Interviewer: The starting design is a 66-residue minibinder with this sequence: QKPTREELLELIEILGEIKRRMPDPIIQGLYDDAADYLNKGKLKIAYDALKDAFDFVADELEEAAQ

Its target is the geminivirus AL1 replication-associated protein catalytic domain-containing protein from Aspergillus brasiliensis: MAFGRFPLKVSQQSSVGTAGPLPHASDSSHKKLHCRWMFLTYTECSLSDEAAFVEGLRARLKQRHLTSAEFYGCREEHTQKGVRYHVLLDVGKQINWLVSSARRFLRVSDDPLESIKIRGHSPKQRTDDFIIKHMEECELRADGAAFGRLTSAIAVQAIARKQRCPHCGQPKTKCCKAC

The two are predicted to dock like this:
Amino acid sequence: MAFGRFPLKVSQQSSVGTAGPLPHASDSSHKKLHCRWMFLTYTECSLSDEAAFVEGLRARLKQRHLTSAEFYGCREEHTQKGVRYHVLLDVGKQINWLVSSARRFLRVSDDPLESIKIRGHSPKQRTDDFIIKHMEECELRADGAAFGRLTSAIAVQAIARKQRCPHCGQPKTKCCKAC
Amino acid sequence: QKPTREELLELIEILGEIKRRMPDPIIQGLYDDAADYLNKGKLKIAYDALKDAFDFVADELEEAAQ
Repeated sequence: MAFGRFPLKVSQQSSVGTAGPLPHASDSSHKKLHCRWMFLTYTECSLSDEAAFVEGLRARLKQRHLTSAEFYGCREEHTQKGVRYHVLLDVGKQINWLVSSARRFLRVSDDPLESIKIRGHSPKQRTDDFIIKHMEECELRADGAAFGRLTSAIAVQAIARKQRCPHCGQPKTKCCKAC
Repeated sequence: QKPTREELLELIEILGEIKRRMPDPIIQGLYDDAADYLNKGKLKIAYDALKDAFDFVADELEEAAQ
């Protein structure tokens, strides 16, 4: 018997979601996250110990039996609201979760769910472009060394491409300044 | 194939029983999300939240059986 708080607590307002203008378009919680690759930003993380954050995220992935999952990320310098973590996540398989569900599954500490921003890879963008963009974003924002590793074939290809000059194609360590 | 409100209420009742027998903050949160989506008339989204919840429960039960 379901005596949950919600069905028996609904007073005289029986028409759900019609009691005034709905919040416009700003609630990404309702969107589906249908992807293998995603970029996570923990904007207000109270867990300042990077090793503890990394182990916590591994535990969340293990809880969902995502044994092939890998990630690459960074810690960003403390702000008024704690530290930030940026994580490029390879789930290891296609998932299809509501964004709101994903926040609950990937929450590492007791910080507000809305502070966890998720950007799923879109098939309109090349996967290696997504990987390069977000690895570079981590490196730009990091207050120390990036953490984690990515070993899938597409990640290896993206990492190799990332090390090349976009103008001439040579390794950046050998590219002339004219590029 | 759109879910009906009645089907969703039945699924929420089932999840509510699971939530009471297997207390877990993630299950509680997904139950609350589904109830809120249904209360707002977002039937498809409530269904998706319930699917995510039942998939999570299945993962937890599989681990417990190990």

How does the binder sit?

Designer: All structures and binding effects here are computed, not measured. The binder leans mainly on its second and third helices. Its Ile26, Leu30 and Phe56 gather around target Phe105, while its Tyr37 and Ile45 meet target His30. Binder Asp33, Asp48 and Asp59 form salt bridges with target Arg104, Lys32 and Arg64, respectively, and binder Asp52 hydrogen-bonds to the target's Ser101 and Leu98 backbone. Binder Leu9, Ile12, Ala35 and Leu38 touch target Phe6.

Interviewer: Each step mutates the best binder so far, the parent sequence. What do p.Asp32Glu and p.Ala49Trp do?

Designer: They are predicted to impair binding severely, and no reliable pose emerges. Binder Asp32, on helix 2, has no lasting contact, while Ala49, on helix 3, grazes target Leu98 and Ser101. Tryptophan may be too bulky there, though its effect isn't isolated.

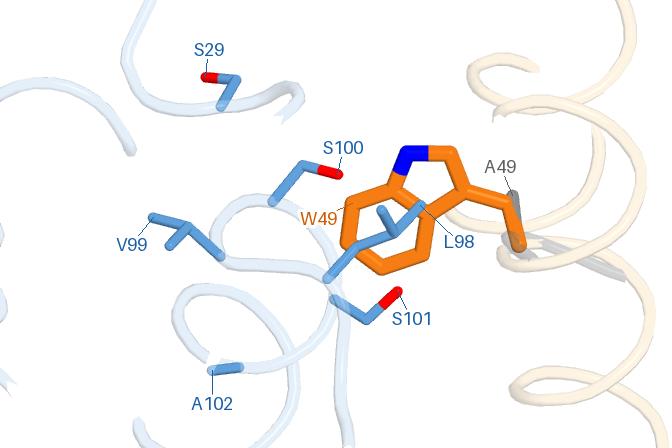
The p.Ala49Trp mutation on the parent's pose near target Leu98 and Ser101, with the old side chain gray, the new orange and target residues blue. Throughout, dashed lines are the polar contacts of just the one model drawn; some don't hold up in repeat predictions, and the text doesn't count them.

Interviewer: What about p.Asp48Thr with p.Phe56Trp?

Designer: Computed binding goes down sharply, with no dependable pose. Threonine lacks the charge that binder Asp48 offers target Lys32, and tryptophan may fit poorly where phenylalanine nestles among target Gln63, Arg64 and Phe105. Either helix 3 mutation could be responsible.

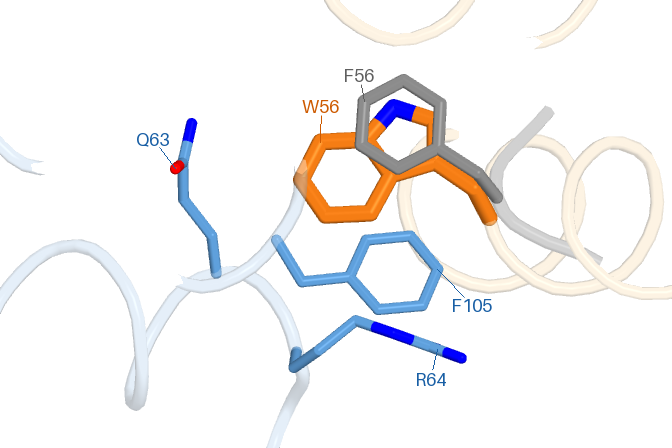
The p.Phe56Trp mutation beside target Gln63, Arg64 and Phe105.

Interviewer: And p.Lys40Gln with p.Phe56Tyr?

Designer: The modelled interaction gets much weaker. Binder position 40 has no persistent contact either way. Tyrosine, which adds a hydroxyl, keeps target Arg64 and Phe105 but loses Gln63. The binder shifts, its Phe54 reaching target Phe3 as its Ile12 and Ala35 leave target Phe6.

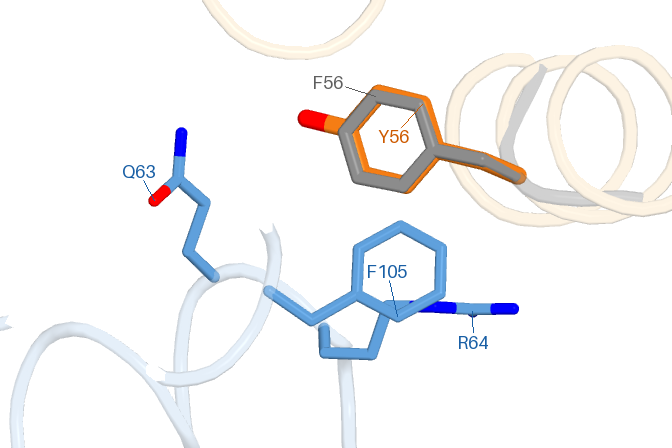
The p.Phe56Tyr mutation in the new pose, with target Gln63, Arg64 and Phe105.

Interviewer: How do p.Glu17Pro and p.Gln28Ala fare?

Designer: Predicted affinity decreases. Neither position steadily touches the target before or after, yet the pose moves. Proline lacks the backbone hydrogen that helices rely on, so a disturbed helix 1 is a plausible cause.

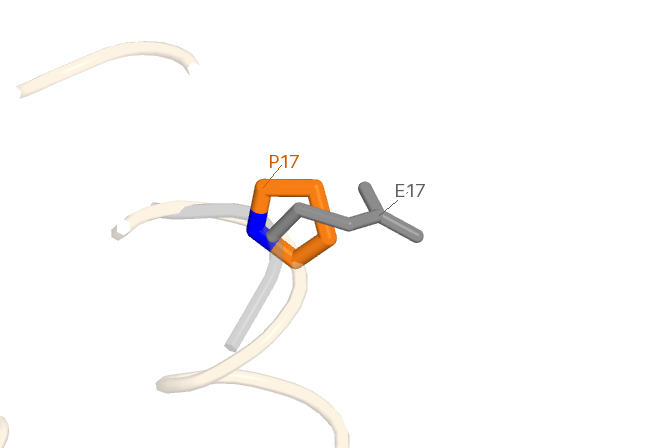
The p.Glu17Pro mutation, with no target residue near enough to draw.

Interviewer: What happens with p.Ile26Asp and p.Asp32Glu?

Designer: This pair is predicted to diminish binding. Binder Asp26 gains salt bridges to target Arg60 and Arg64, and binder Glu32 brushes target Val10. However, binder positions 26 and 52 both lose target Phe105. I infer that the new charge pairs may not repay the lost packing against that ring.

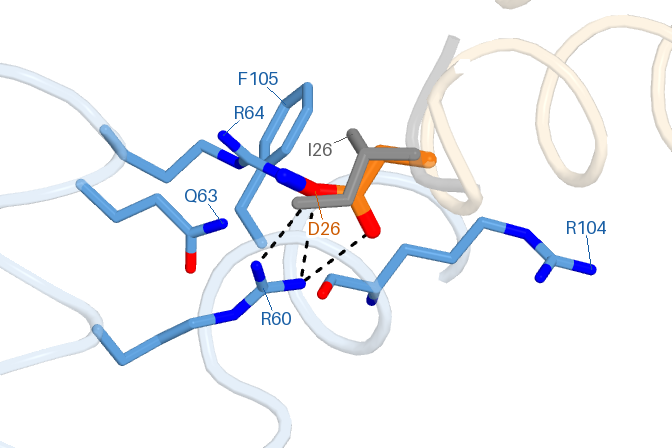
The p.Ile26Asp mutation among target Arg60, Arg64 and Phe105.

Interviewer: What about p.Glu62Lys with p.Glu63Leu?

Designer: Predicted affinity increases, and this becomes the parent sequence. Near the end of helix 3, both glutamates only skim target His65, whereas lysine and leucine rest against it, perhaps because they offer more hydrocarbon surface. Binder Glu60 also reaches target Gln63. Binder Ile12 and Ala35 leave target Phe6 here too, so those contacts look dispensable.

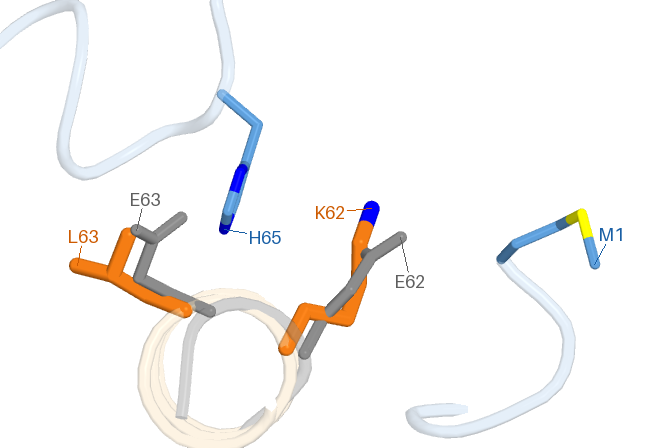
The p.Glu62Lys and p.Glu63Leu mutations with target Met1 and His65.

Interviewer: On that parent, what do p.Gly29Glu and p.Asp55Asn do?

Designer: They make the modelled interaction far weaker. Binder Gly29, on helix 2, hardly meets target Arg104; glutamate lies against it and pairs with target Arg64. Meanwhile, binder position 55 loses its charge and its faint contacts with target Gly4 and Arg64. Binder Leu30, Asp52 and Phe56 lose target Arg104, Phe105 and Gln63, respectively, which may outweigh the added salt bridge.

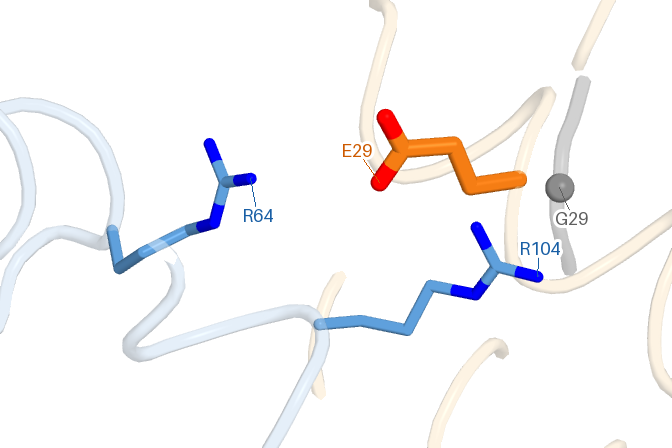
The p.Gly29Glu mutation beside target Arg64 and Arg104.

Interviewer: And p.Gly29Asn with p.Leu61Gln?

Designer: Computed binding goes down steeply, leaving no trustworthy pose. Binder Leu61 has no regular target partner. Both replacements of binder Gly29 accompany large losses, suggesting little room near target Arg104, though neither comes alone.

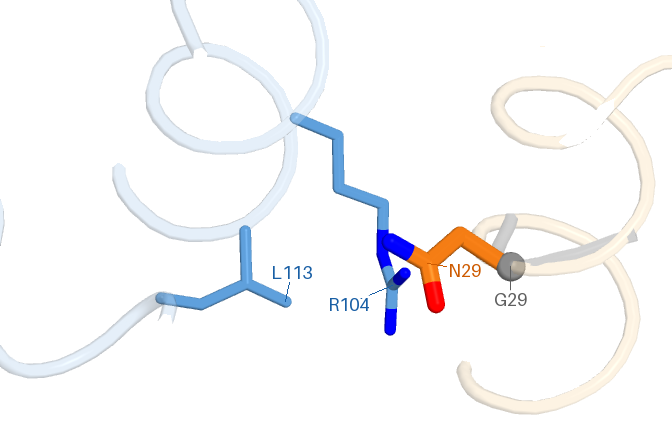
The p.Gly29Asn mutation on the parent's pose, near target Arg104 and Leu113.

Interviewer: How about p.Lys2Tyr and p.Phe56Leu?

Designer: Predicted affinity decreases greatly. Binder position 2 gives up glancing contacts with target Gln13 and Ser14. Leucine at 56 retains target Gln63 and Phe105 but misses Arg64. A flat aromatic ring may suit that arginine better than a branched chain.

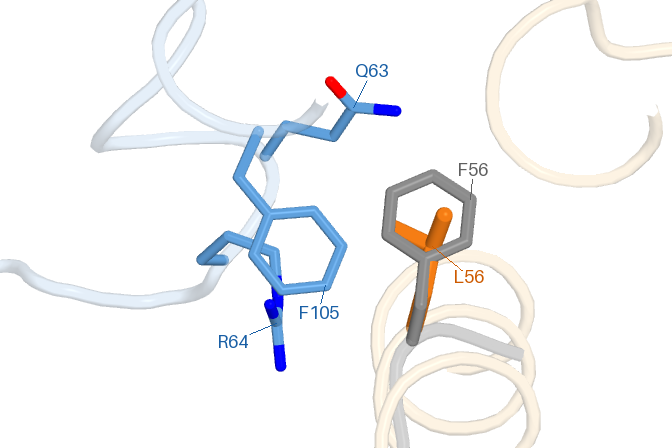
The p.Phe56Leu mutation with target Gln63, Arg64 and Phe105.

Interviewer: What comes of p.Ile26Tyr with p.Ala58Glu?

Designer: They are predicted to diminish binding drastically, and the binder's placement becomes uncertain. In the parent sequence, Ile26 leans on target Phe105 and Ala58 grazes target Gly4. Both replacements are larger, so crowding is possible, but no contacts are available to confirm it.

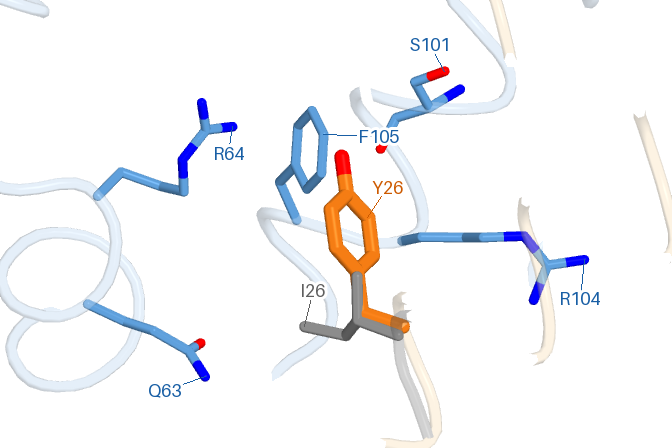
The p.Ile26Tyr mutation on the parent's pose, near target Arg64, Arg104 and Phe105.

Interviewer: And p.Tyr47Phe with p.Leu63Lys?

Designer: Computed binding stays about level, so the parent sequence stands. Without its hydroxyl, binder residue 47, on helix 3, leaves target Leu8, and lysine at 63 only brushes target His65. Neither original contact appears essential.

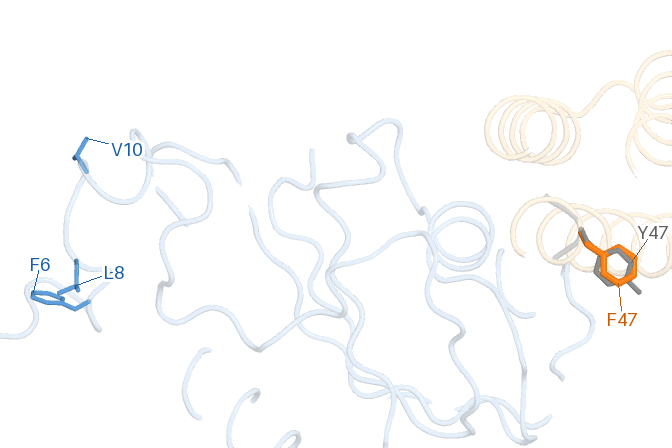
The p.Tyr47Phe mutation near target Phe6, Leu8 and Val10.

Interviewer: What do p.Lys40Leu and p.Asp48Gln do?

Designer: Predicted affinity is essentially unchanged, and neither is kept. Binder position 40 loses light contacts with target Pro23 and His24. Glutamine at 48 forfeits the salt bridge but stays against target Lys32 and Leu98 and hydrogen-bonds to the backbone of target Asn96, which may compensate.

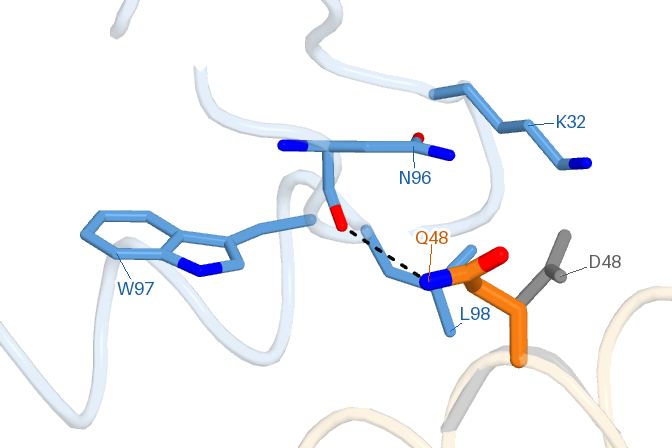
The p.Asp48Gln mutation with target Lys32, Asn96 and Leu98.

Interviewer: What about p.Asp48Ser with p.Lys62Glu?

Designer: The modelled interaction gets weaker. Serine still touches target Leu98 but offers target Lys32 a hydrogen bond instead of a salt bridge. Restoring binder Glu62 loosens the contact with target His65. Either loss could matter.

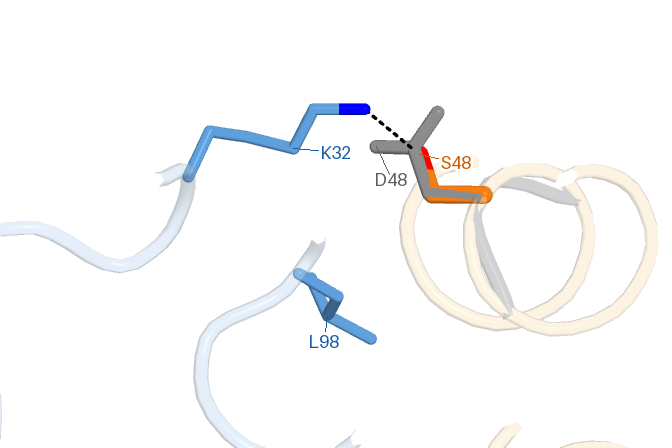
The p.Asp48Ser mutation beside target Lys32 and Leu98.

Interviewer: How do p.Lys40Gln and p.Phe56Tyr fare on the current parent sequence?

Designer: Computed binding holds roughly steady, and they are not carried forward. In a different pose, binder Gln40 skims target His30, while binder Tyr56 keeps target Gln63, Arg64 and Phe105 and adds a hydrogen bond to Gln63. Retaining that glutamine may explain why a pair so costly in the starting design is tolerated here.

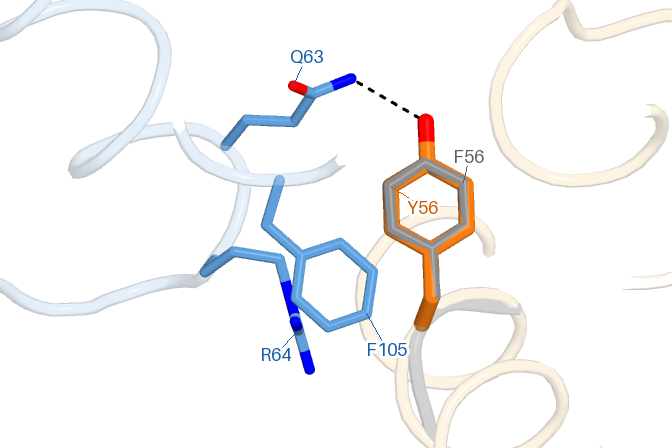
The p.Phe56Tyr mutation in this step's pose, with target Gln63, Arg64 and Phe105.

Interviewer: And p.Asp48Gly with p.Phe56Tyr?

Designer: That combination is predicted to impair binding. Tyrosine makes the same contacts as in the previous step, so suspicion falls on glycine, which has no side chain and scarcely reaches target Lys32 and Leu98. Binder Glu60 also loses target Gln63.

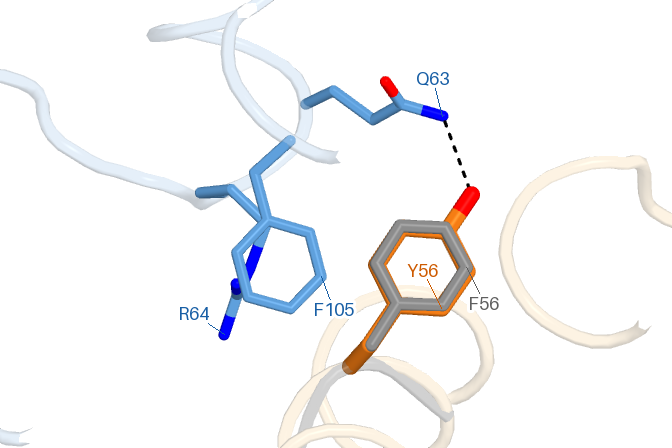
Target Gln63, Arg64 and Phe105 around the p.Phe56Tyr mutation.

Interviewer: What happens with p.Lys42Leu and p.Ile45Met?

Designer: Computed binding goes down. Binder loop position 42, without a steady partner in this parent, gains only a faint touch on target Leu22. On helix 3, methionine keeps target His30 but loses Leu98, suggesting that branched isoleucine fills that space better.

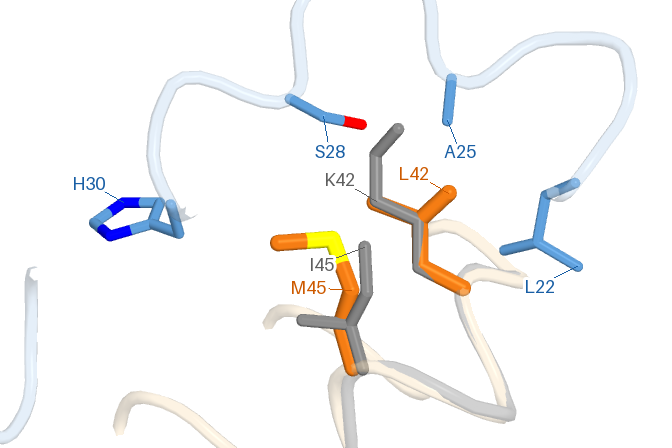
The p.Lys42Leu and p.Ile45Met mutations near target Leu22 and His30.

Interviewer: How about p.Asp24Asn with p.Lys42Asp?

Designer: They are predicted to improve binding, and both join the parent sequence. Binder residue 24 grazes target Gln63 before and after, and residue 42 has no lasting contact in either form. Both lie in loops and the pose shifts, but the contacts don't explain the gain.

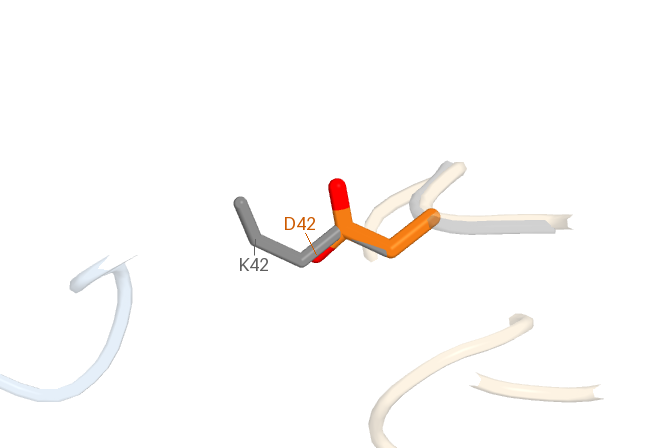
The p.Lys42Asp mutation, with no target residue close enough to show.

Interviewer: And p.Ile12Leu with p.Leu30Ala?

Designer: Predicted affinity decreases sharply. Binder position 12 has no steady contact either way. Binder Leu30 spans target Ser101, Arg104 and Phe105, whereas alanine just reaches Arg104, probably leaving a gap. Binder Tyr37 also loses its hydrogen bond to target Ser100, and binder Ile45 leaves target Leu98.

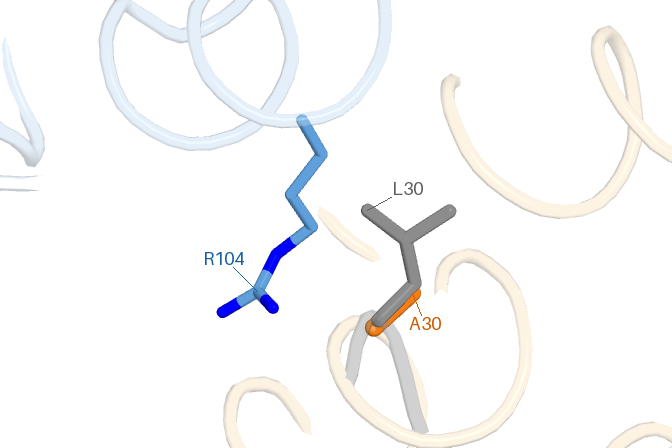
The p.Leu30Ala mutation beside target Arg104.

Interviewer: Which design comes out best overall?

Designer: The one carrying p.Asp24Asn, p.Lys42Asp, p.Glu62Lys and p.Glu63Leu. Its modelled interaction is much stronger than the starting design's, and its interface is predicted with confidence. Its sequence is: QKPTREELLELIEILGEIKRRMPNPIIQGLYDDAADYLNKGDLKIAYDALKDAFDFVADELKLAAQ

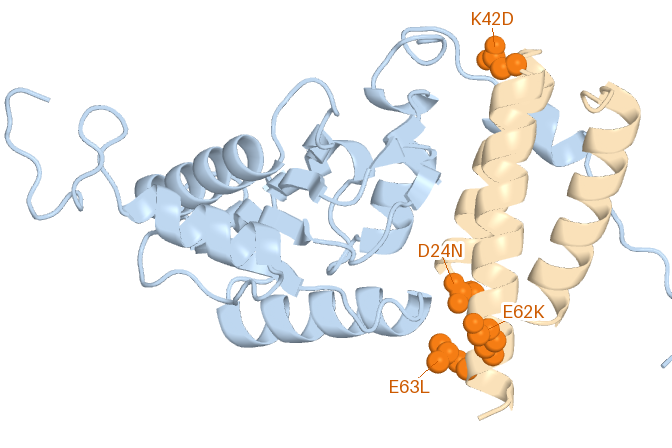
The final complex, with the target pale blue, the binder pale orange and the mutated side chains as orange spheres.

Interviewer: So what does this target want from a binder?

Designer: The predictions favor a hydrophobic center, with binder Ile26, Leu30 and Phe56 around target Phe105; tyrosine at 56 is tolerated only in some settings. Binder Tyr37 and Ile45 cover target His30. Binder aspartates at 33, 48 and 59 meet target Arg104, Lys32 and Arg64, though glutamine appears acceptable at 48, and binder Asp52 hydrogen-bonds to the target's Ser101 and Leu98 backbone. Near target His65, they favor lysine at 62 and leucine or lysine at 63 over two glutamates. Binder Asn24 and Asp42 are favored together, for unclear reasons.

Because the mutations come in pairs, individual blame is tentative. Still, the predictions favor keeping binder positions 29 and 49 small, and avoiding proline in helix 1, aspartate or tyrosine at 26, alanine at 30, methionine at 45, short uncharged residues at 48, and leucine or tryptophan at 56. They also favor preserving the packing around target Phe105 over trading it for new salt bridges.